The target was the endoribonuclease Nob1 from Thermoprotei, in a sequence that may be one domain of the protein, and the binder was a nanobody. Residues are numbered sequentially along each chain.

Target: MCESKVPVLDTAALITKIILQIPTKQYTVAEVLDEVRDEESRKALRIALETGKLSIVKPSEESLKKVREVARKIGELANLSKTDLAVAALALDFKNRGLEPVIYTDDYSLQNLAKSLGITFHPIRTRGIARKRKYMVYCPACGYVASSENEKICPRCGHRLSRKPIS

Starting nanobody: EVQLVESGGGLVQPGGSLRLSCAASGSVSNIIYQAWYRQAPGKGRELVAGIFSGGDILYADSVKGRFTISRDNAKNTLYLQMNSLRPEDTAVYYCAFYFVVYGPGGKYSYWGQGTLVTVSS

Here is the predicted structure of the unmutated complex.
């Protein structure tokens, strides 16, 4: 079966190794390479390149200009990095060729840009506690940070623990 | 079009050293990653060392501290200095350059033909 959907990954998608979970060929831009610095992410990047699962593609100048223009009109240009703009431009190139690009990103500004360009996006959804726990539990008296929501009393000083938003 | 040619392989005793070279010819631009691989008889090809365009380097654990990857961008040449060689380093060594492409389906990598390194007493 020939699929026309074309995943286009931002830096966070590579760092989270979502590329290993997607069975189809994936694409990104050279600017992402400057942002992938940790050893584990570089290893994942190497494997994706070696297996042919990932290709680095240069977006056209025409799409870069269009993407910057649209980002400016919707008020997102200052919130988007050169890398994010290049990712969007690559996706626009694929759309203009009759493919169905899907931008993988959690970045709100990039998602808004994709919507304005008529390009589908997919959240990355970082594995872990982000959905399950948006507060920290801590001791306001001594600064102890609890590892569990079930802790009620600070084990260091005996003060009642409090909650505050992490964001 | 790019052609890669490895050189510097040969027969060496354990503890010896060799320096491999990989010279690229043709229209060489927009390199993103360059690497040395090796394939021993009856085994799959494995990474030895790689270097990204930004300068970040990866080594296989089995060669860390003994091998050094380097490059000369002006000559489009990749090097592998191999010190303290062991019989298990015996393999055909290949270089590969990976490039930015300009659309889906573009050729993104080129490989050399390999150079044989034999380490035996």
């Amino acid at each position: 079966m020939c699929e026309s959907k074309v995943p286009v990954l931002d830096t966070a998608a590579l760092i989270t190794k979502i590329i290993l979970q997607i069975p189809t060929k994936q694409y990104t831009v050279a600017e992402v390479l400057d942002e992938v610095r940790d050893e584990e992410s570089r290893k994942a990047l190497r494997i994706a390149l070696e297996t042919g699962k990932l290709s680095i593609v240069k977006p056209s100048e025409e799409s870069l200009k269009k993407v910057r223009e649209v980002a400016r009109k919707i008020g997102e240009l200052a919130n988007l990095s050169k890398t994010d703009l290049a990712v969007a431009a690559l996706a626009l190139d694929f759309k203009n060729r009759g493919l169905e690009p899907v931008i993988y990103t959690d970045d709100y500004s990039l998602q808004n840009l994709a919507k304005s360009l008529g390009i589908t996006f997919h959240p990355i959804r970082t594995r872990g506690i982000a959905r399950k726990r948006k507060y920290m539990v801590y001791c306001p008296a001594c600064g102890y940070v609890a590892s569990s929501e079930n802790e009620k009393i600070c084990p260091r000083c005996g003060h009642r623990l409090s909650r505050k938003p992490i964001s | 079009e790019v052609q890669l040619v490895e050189s510097g392989g040969g027969l060496v005793q354990p503890g010896g050293s060799l320096r491999l070279s990989c010279a690229a010819s043709g229209s060489v631009s927009n390199i993103i990653y360059q690497a040395w691989y090796r394939q021993a008889p009856g085994k799959g090809r494995e990474l030895v060392a790689g270097i990204f365009s930004g300068g970040d380097i990866l080594y296989a654990d089995s060669v860390k501290g003994r091998f050094t990857i380097s490059r000369d961008n002006a000559k489009n040449t990749l090097y592998l200095q191999m010190n303290s060689l062991r019989p298990e380093d015996t393999a055909v060594y290949y270089c590969a350059f990976y490039f930015v492409v300009y659309g889906p389906g573009g050729k993104y990598s080129y490989w050399g033909q390999g150079t044989l390194v034999t380490v035996s007493s």

Structures and outcomes alike were computed, not measured: each gain or loss reflects how a structure prediction model rated that variant's interface.

The first design carried two replacements in the binder, Phe52 to Asn in CDR2 and Tyr102 to Leu in CDR3. Phe52 had packed against the target's Arg42 and Leu45; Tyr102 had lain against target Lys58 and made a backbone hydrogen bond to target Arg97. The result was a large predicted loss, and the starting nanobody remained the incumbent. The model settled on no reliable pose, so no new contacts can be read. Asn is small and polar, which may suit the surface beside Leu45 poorly, but the pair cannot be separated.

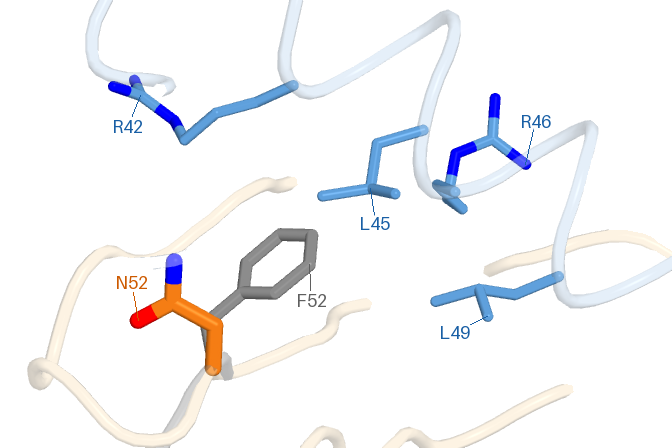
Phe52 to Asn, laid onto the earlier design's pose, with the old side chain in gray, the new one in orange and target residues Arg42, Leu45, Arg46 and Leu49 in blue. Each close-up shows one of several predicted models, with close polar atoms joined by dashes; some don't hold up in repeat predictions, and the text doesn't count them.

The next design combined Tyr33 to Trp in CDR1 with Tyr108 to Leu in CDR3. Tyr33 had packed on target Arg46, while the side chain of Tyr108 had hydrogen-bonded to the backbone of target Gly52. Again there was a large predicted loss, with no dependable pose, and the incumbent stood. Leu cannot make a side-chain hydrogen bond, which may have contributed, but this design alone cannot say which replacement did the harm.

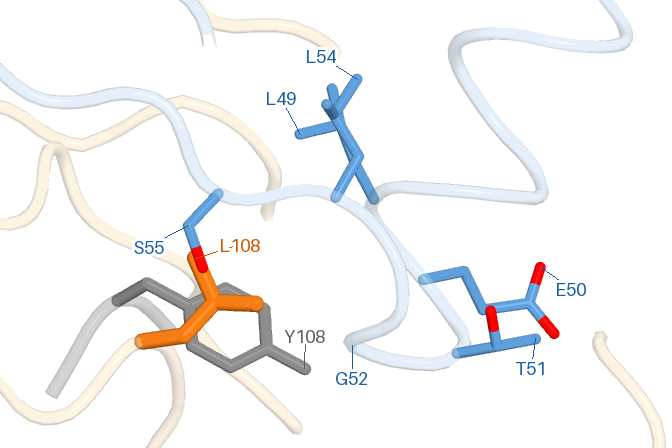
Tyr108 to Leu, shown with target residues Leu49, Glu50, Thr51, Gly52, Leu54 and Ser55.

Tyr33 to Trp was then made alone, against the same incumbent, where Tyr33 still packed on target Arg46. The predicted loss was large once more, and the pose was again unresolved, so nothing changed hands. Trp is bulkier than Tyr and may not fit beside Arg46. Since this replacement was damaging by itself, the previous design says little about Leu108.

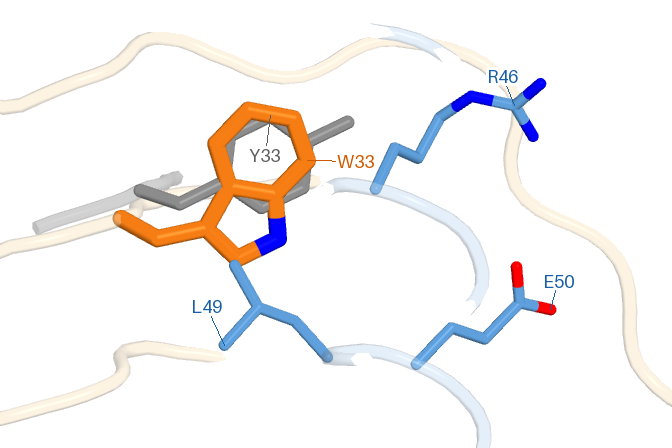
Tyr33 to Trp, shown with target residues Arg46, Leu49 and Glu50.

Phe52 to Tyr came next, a change that adds one hydroxyl to the ring resting on target Arg42 and Leu45. The model predicted a large loss and gave no trustworthy placement; the incumbent was kept. The likeliest reason is polarity: the hydroxyl may be unwelcome near Leu45.

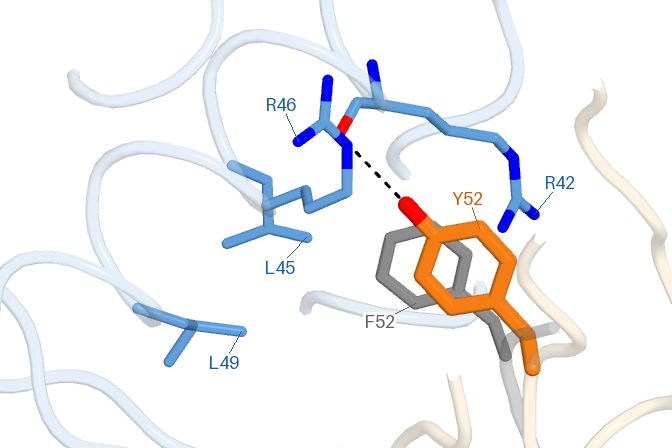
Phe52 to Tyr, shown with target residues Arg42, Leu45, Arg46 and Leu49.

Two replacements followed together, Leu58 to Val in CDR2 and Tyr98 to His in CDR3. Leu58 had packed along target Arg42, Lys43 and Arg46, and Tyr98 against target Leu49 and Glu50. This brought another large predicted loss without a convincing pose, and the incumbent stayed. Both new side chains are smaller than the old ones and may cover less of the target, though neither can be blamed separately.

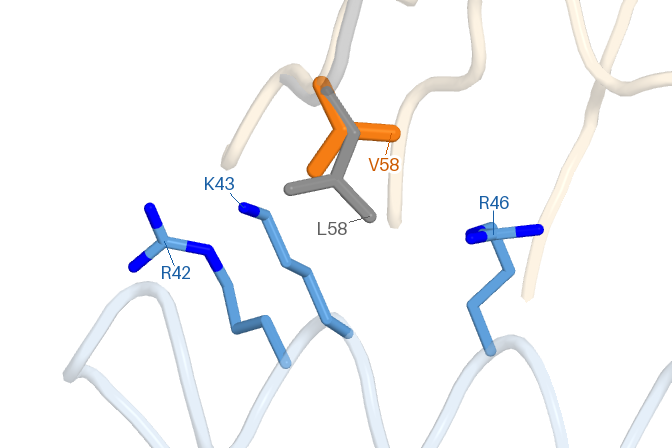
Leu58 to Val, laid onto the earlier design's pose, with target residues Arg42, Lys43 and Arg46.

In the next design Tyr108 became Pro, removing the side chain that had hydrogen-bonded to the backbone of target Gly52. A large predicted gain resulted, and Pro108 was carried forward in a new incumbent. The contacts do not explain it. Pro108 only grazed target Ser55, and other contacts disappeared: Ile32 with Leu49, Tyr98 with Glu50, and the backbone hydrogen bond from Tyr102 to Arg97. Proline's rigidity may have steadied the CDR3 loop, but that is a guess.

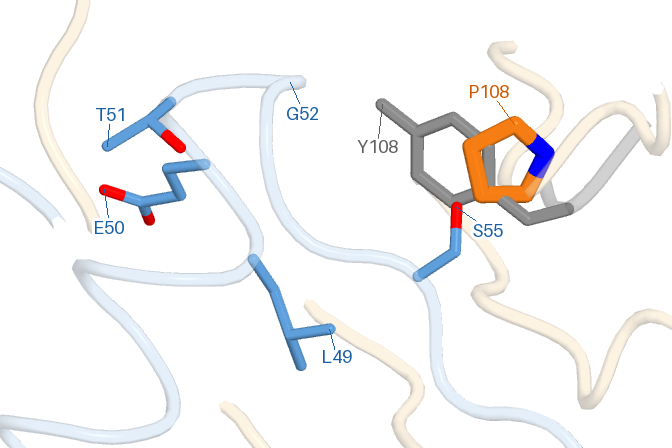
Tyr108 to Pro, shown with target residues Leu49, Glu50, Thr51, Gly52 and Ser55.

Pro104 to Leu was tried on this incumbent. Pro104, in CDR3, had packed against target Tyr27 and Phe94. The prediction hardly moved, so Pro104 was retained. Leu104 kept both contacts and added target Arg97 and Leu99, yet the extra reach brought no clear benefit. Either nonpolar side chain seems to serve here.

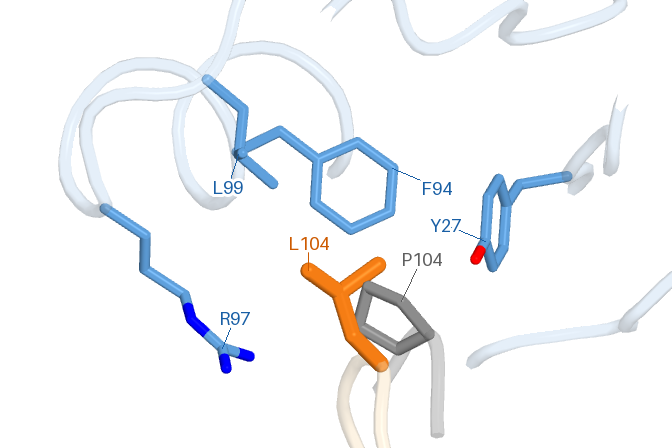
Pro104 to Leu, shown with target residues Tyr27, Phe94, Arg97 and Leu99.

Then came a CDR3 pair, Tyr98 to Ser and Tyr102 to Thr. In the incumbent Tyr98 packed on target Leu49, and Tyr102 made only slight contact with target Val57 and Arg97. The predicted loss was large, no firm pose emerged, and both tyrosines stayed. Removing two aromatic rings at once probably stripped away too much surface, but their shares are unknown.

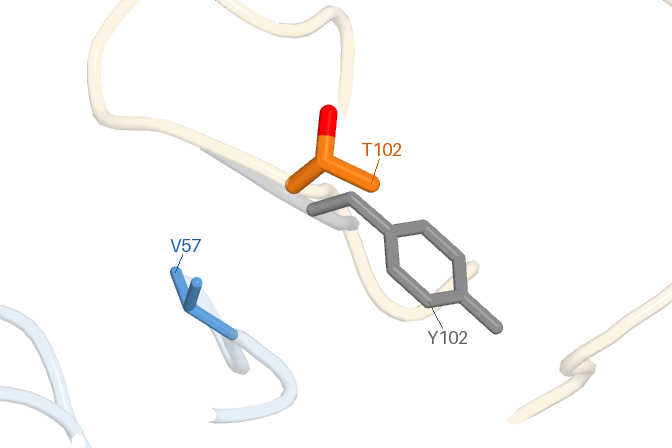
Tyr102 to Thr, shown with target residue Val57.

Phe52 to Tyr was tested again, now in the Pro108 incumbent, where Phe52 still packed on target Arg42 and Leu45. It gave a large predicted loss here too, and Phe52 was kept. This time there was a pose to inspect, and it had shifted. Tyr52 made only passing contact with Arg42 and Arg46, and Leu45 was no longer touched. Elsewhere, Tyr98 regained Glu50, while Asp56 lost its packing on Arg42 and Leu58 its packing on Lys43. The result again fits a hydroxyl poorly suited to this spot.

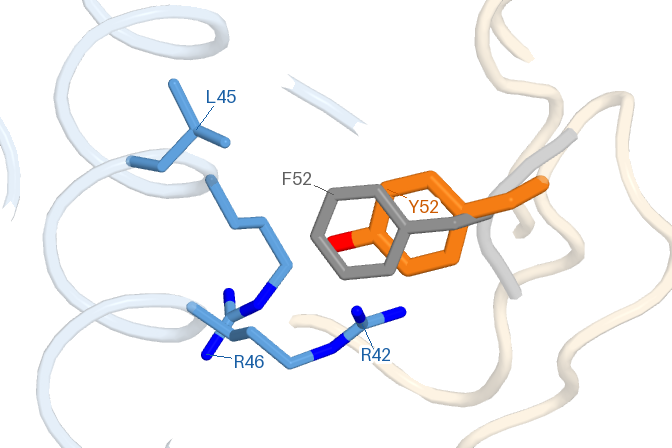
Phe52 to Tyr in the Pro108 background, shown with target residues Arg42, Leu45 and Arg46.

The same position was then given Trp in place of the Phe that packed on target Arg42 and Leu45. The model returned a predicted gain, and Trp52 joined Pro108 in the incumbent. Trp52 packed on target Leu45, Arg46 and Leu49. Contacts elsewhere changed just as they had with Tyr52, so they are unlikely to be what set the two apart. The broader aromatic surface, reaching both leucines, is the more plausible reason.

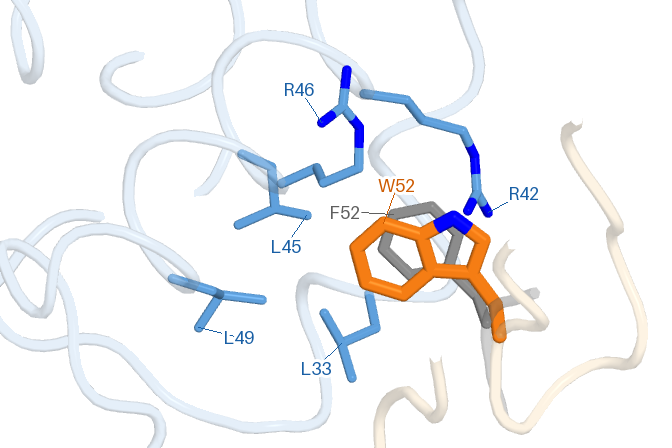
Phe52 to Trp, shown with target residues Leu33, Arg42, Leu45, Arg46 and Leu49.

Gly103 to Met followed, in CDR3, where Gly103 had only skimmed target Val57. There was practically no predicted change, and Gly103 remained. Met103 touched Val57 and Arg97, both lightly. A longer side chain that gains so little contact would be expected to matter little.

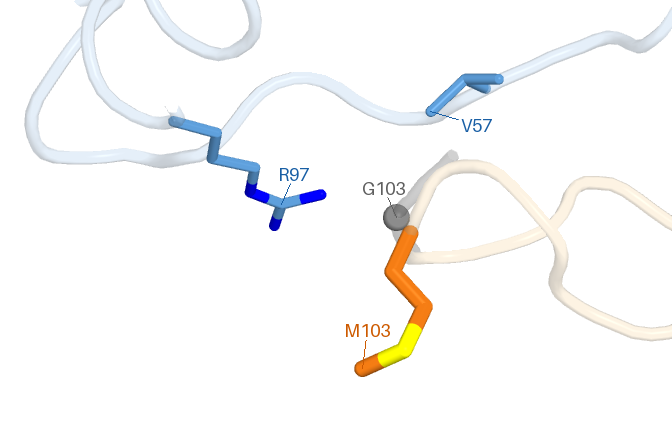
Gly103 to Met, shown with target residues Val57 and Arg97.

Another design joined Leu58 to Trp and Val101 to Gln. In the incumbent Leu58 packed on target Arg46, while Val101 packed on target Val57 and shared backbone hydrogen bonds with target Ile56 and Lys58. The outcome was a plain predicted loss, so neither replacement was kept. Trp58 still packed on Arg46. Gln101 preserved the old contacts and added a hydrogen bond to Ser55. The contacts therefore do not account for the loss, and an extra hydrogen bond is no guarantee of a better interface.

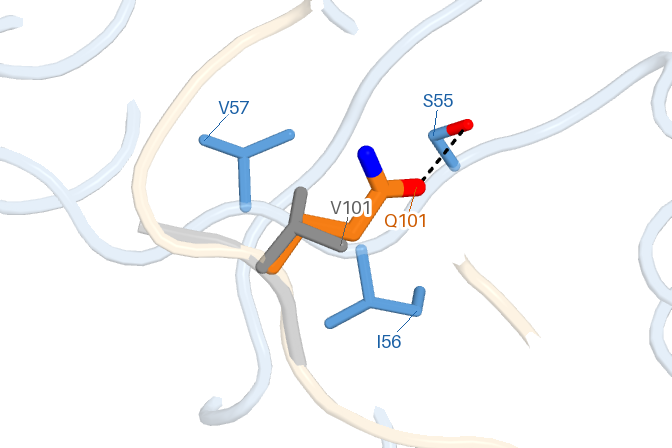
Val101 to Gln, shown with target residues Ser55, Ile56 and Val57.

Val100 to Pro came next. Val100 had packed across the target strand at Ile56, Val57 and Lys58. The loss was predicted to be large, and Val100 stayed. Pro100 kept only Ile56, and Tyr98 lost its contact with Leu49. The reduced nonpolar packing probably explains much of this. Proline helped at 108 but not here, so its value depends on position.

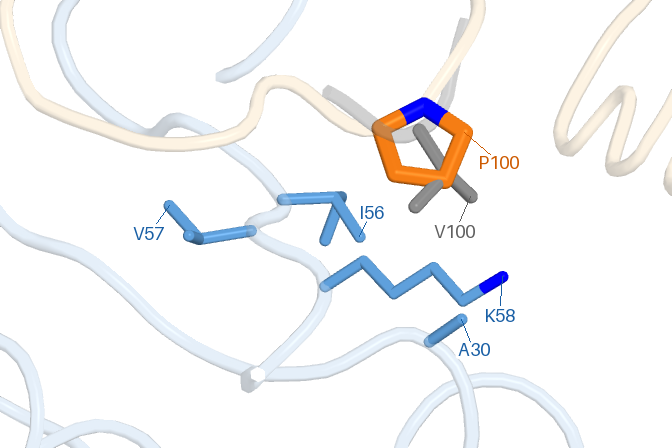
Val100 to Pro, shown with target residues Ala30, Ile56, Val57 and Lys58.

Leu58, still packed on target Arg46, was next replaced by Phe alone. This too was a large predicted loss, and the incumbent was unchanged. Phe58 packed on the same arginine, so the listed contacts give no explanation; the larger ring may simply fit less well.

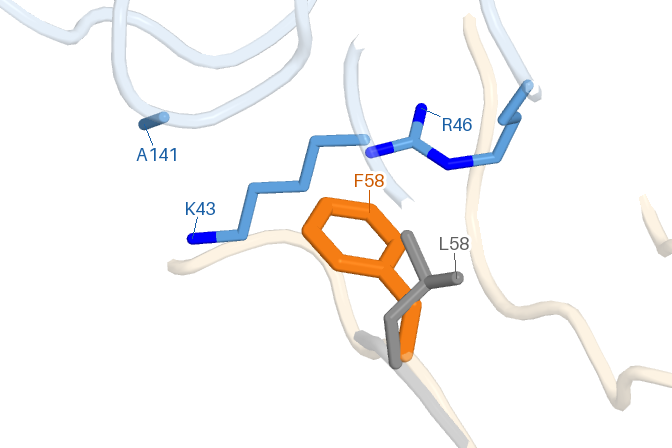
Leu58 to Phe, with the old binder laid onto the new pose and target residues Lys43, Arg46 and Ala141.

Ile57 to Phe and Leu58 to Asp were then made together in CDR2. Ile57 had no steady contact with the target, and Leu58 packed on target Arg46. The pair produced a predicted gain and was carried forward. Asp58 formed salt bridges with Arg42 and Arg46, Phe57 made a backbone hydrogen bond to Arg42, and Asp56 packed on Arg42 again. A negative charge between two arginines is an attractive reason, but Phe57 may share the credit.

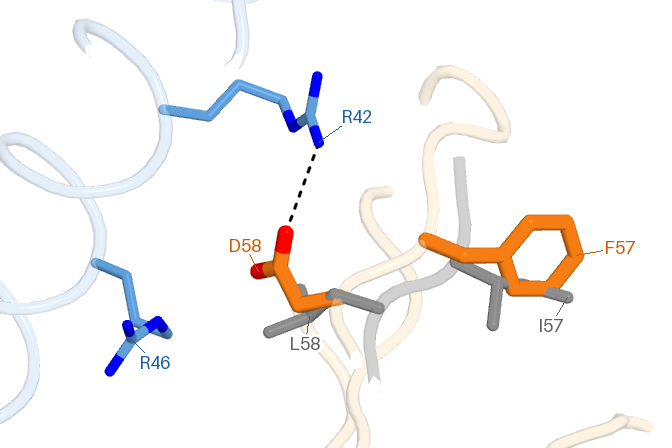
Ile57 to Phe and Leu58 to Asp, shown with target residues Arg42 and Arg46.

Tyr102 to Phe and Gly103 to Ser were paired next. Tyr102 had packed on target Lys58, and Gly103 had lightly met Val57 and Arg97. The predicted change was negligible, and the incumbent held. Both new residues kept the old contacts, which suggests that the hydroxyl of Tyr102 contributes little.

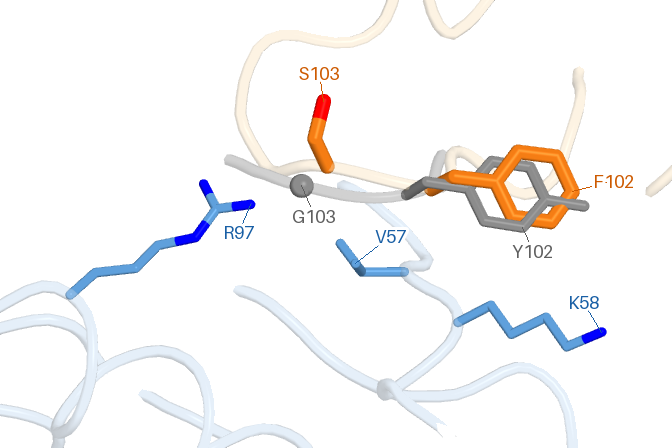
Tyr102 to Phe and Gly103 to Ser, shown with target residues Val57, Lys58 and Arg97.

A further design changed Tyr33 to Phe and Tyr98 to Arg. Tyr33 packed on target Arg46, and Tyr98 on target Leu49 and Glu50. A large loss was predicted, so both tyrosines remained. Phe33 still packed on Arg46, whereas Arg98 kept Glu50 but gave up Leu49. Losing that nonpolar contact may have hurt, though Phe33 cannot be cleared.

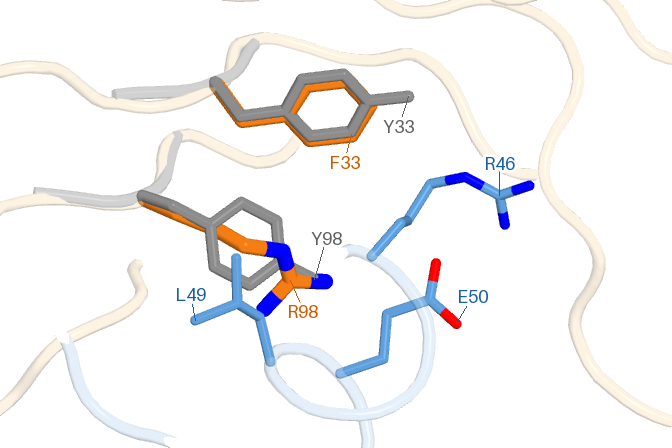
Tyr33 to Phe and Tyr98 to Arg, with the old binder laid onto the new pose and target residues Arg46, Leu49 and Glu50.

Asp56 to Glu and Tyr102 to Pro formed the next pair. Asp56 had a salt bridge with target Arg37 and packed on Arg42; Tyr102 packed on target Lys58. The predicted loss was large, no credible pose appeared, and the incumbent survived. Glu keeps the charge but is longer, while Pro removes the aromatic ring; either could be responsible.

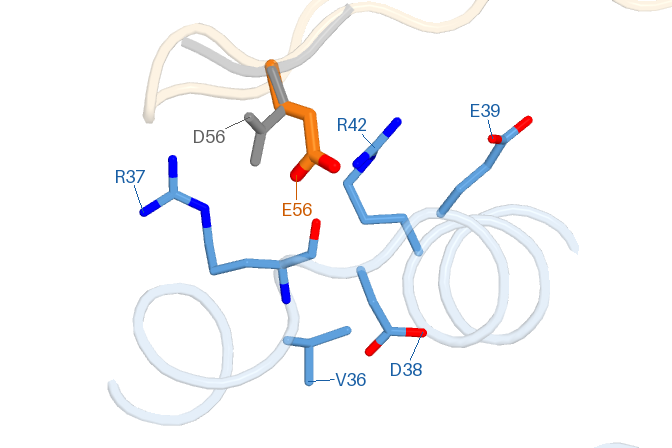
Asp56 to Glu, laid onto the earlier design's pose, with target residues Val36, Arg37, Asp38, Glu39 and Arg42.

The overall best was therefore the incumbent carrying Trp52, Phe57, Asp58 and Pro108, with a large predicted gain over the starting nanobody.

Final nanobody: EVQLVESGGGLVQPGGSLRLSCAASGSVSNIIYQAWYRQAPGKGRELVAGIWSGGDFDYADSVKGRFTISRDNAKNTLYLQMNSLRPEDTAVYYCAFYFVVYGPGGKPSYWGQGTLVTVSS

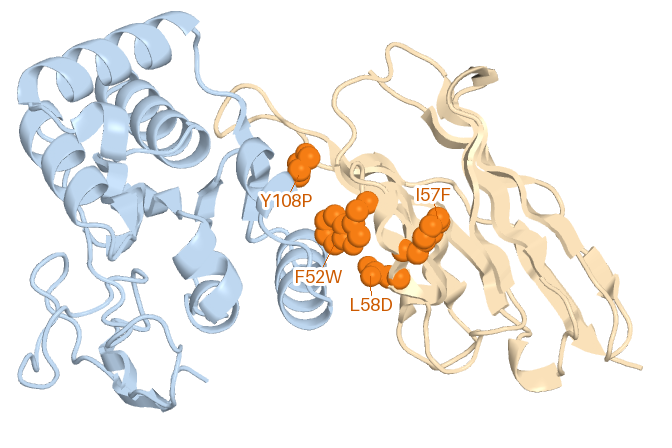
The whole final complex, with the target in pale blue, the binder in pale orange and the side chains that differ from the start as orange spheres.

Taken together, the predictions favor a binder that matches two neighboring surfaces of Nob1. The first is a helical one, where Arg42 and Arg46 lie close to Leu45 and Leu49. Here binder position 52 wants a large, mostly nonpolar aromatic: Trp was favored over Phe, and Tyr lost in two backgrounds. Positions 56 and 58 suit Asp, facing Arg37, Arg42 and Arg46, although Asp58 arrived with Phe57 and Glu56 was tried only alongside Pro102. At 58, Phe alone is best avoided. Tyr33 should not become Trp, and Tyr98 looks worth keeping against Leu49 and Glu50, though its replacements were always tested in pairs.

The second surface is the strand at Ile56, Val57 and Lys58. It favors Val100, where Pro was costly, and probably Val101, whose one replacement came with another. Position 102 appears to need an aromatic ring more than a hydroxyl, again judged from paired changes. Positions 103 and 104 tolerated the changes tried, so they offer little leverage. Pro108 was strongly favored for reasons the contacts do not reveal. The broader lesson is to match charge to the arginines and nonpolar surface to the leucines and the strand, and not to judge a design by its number of contacts.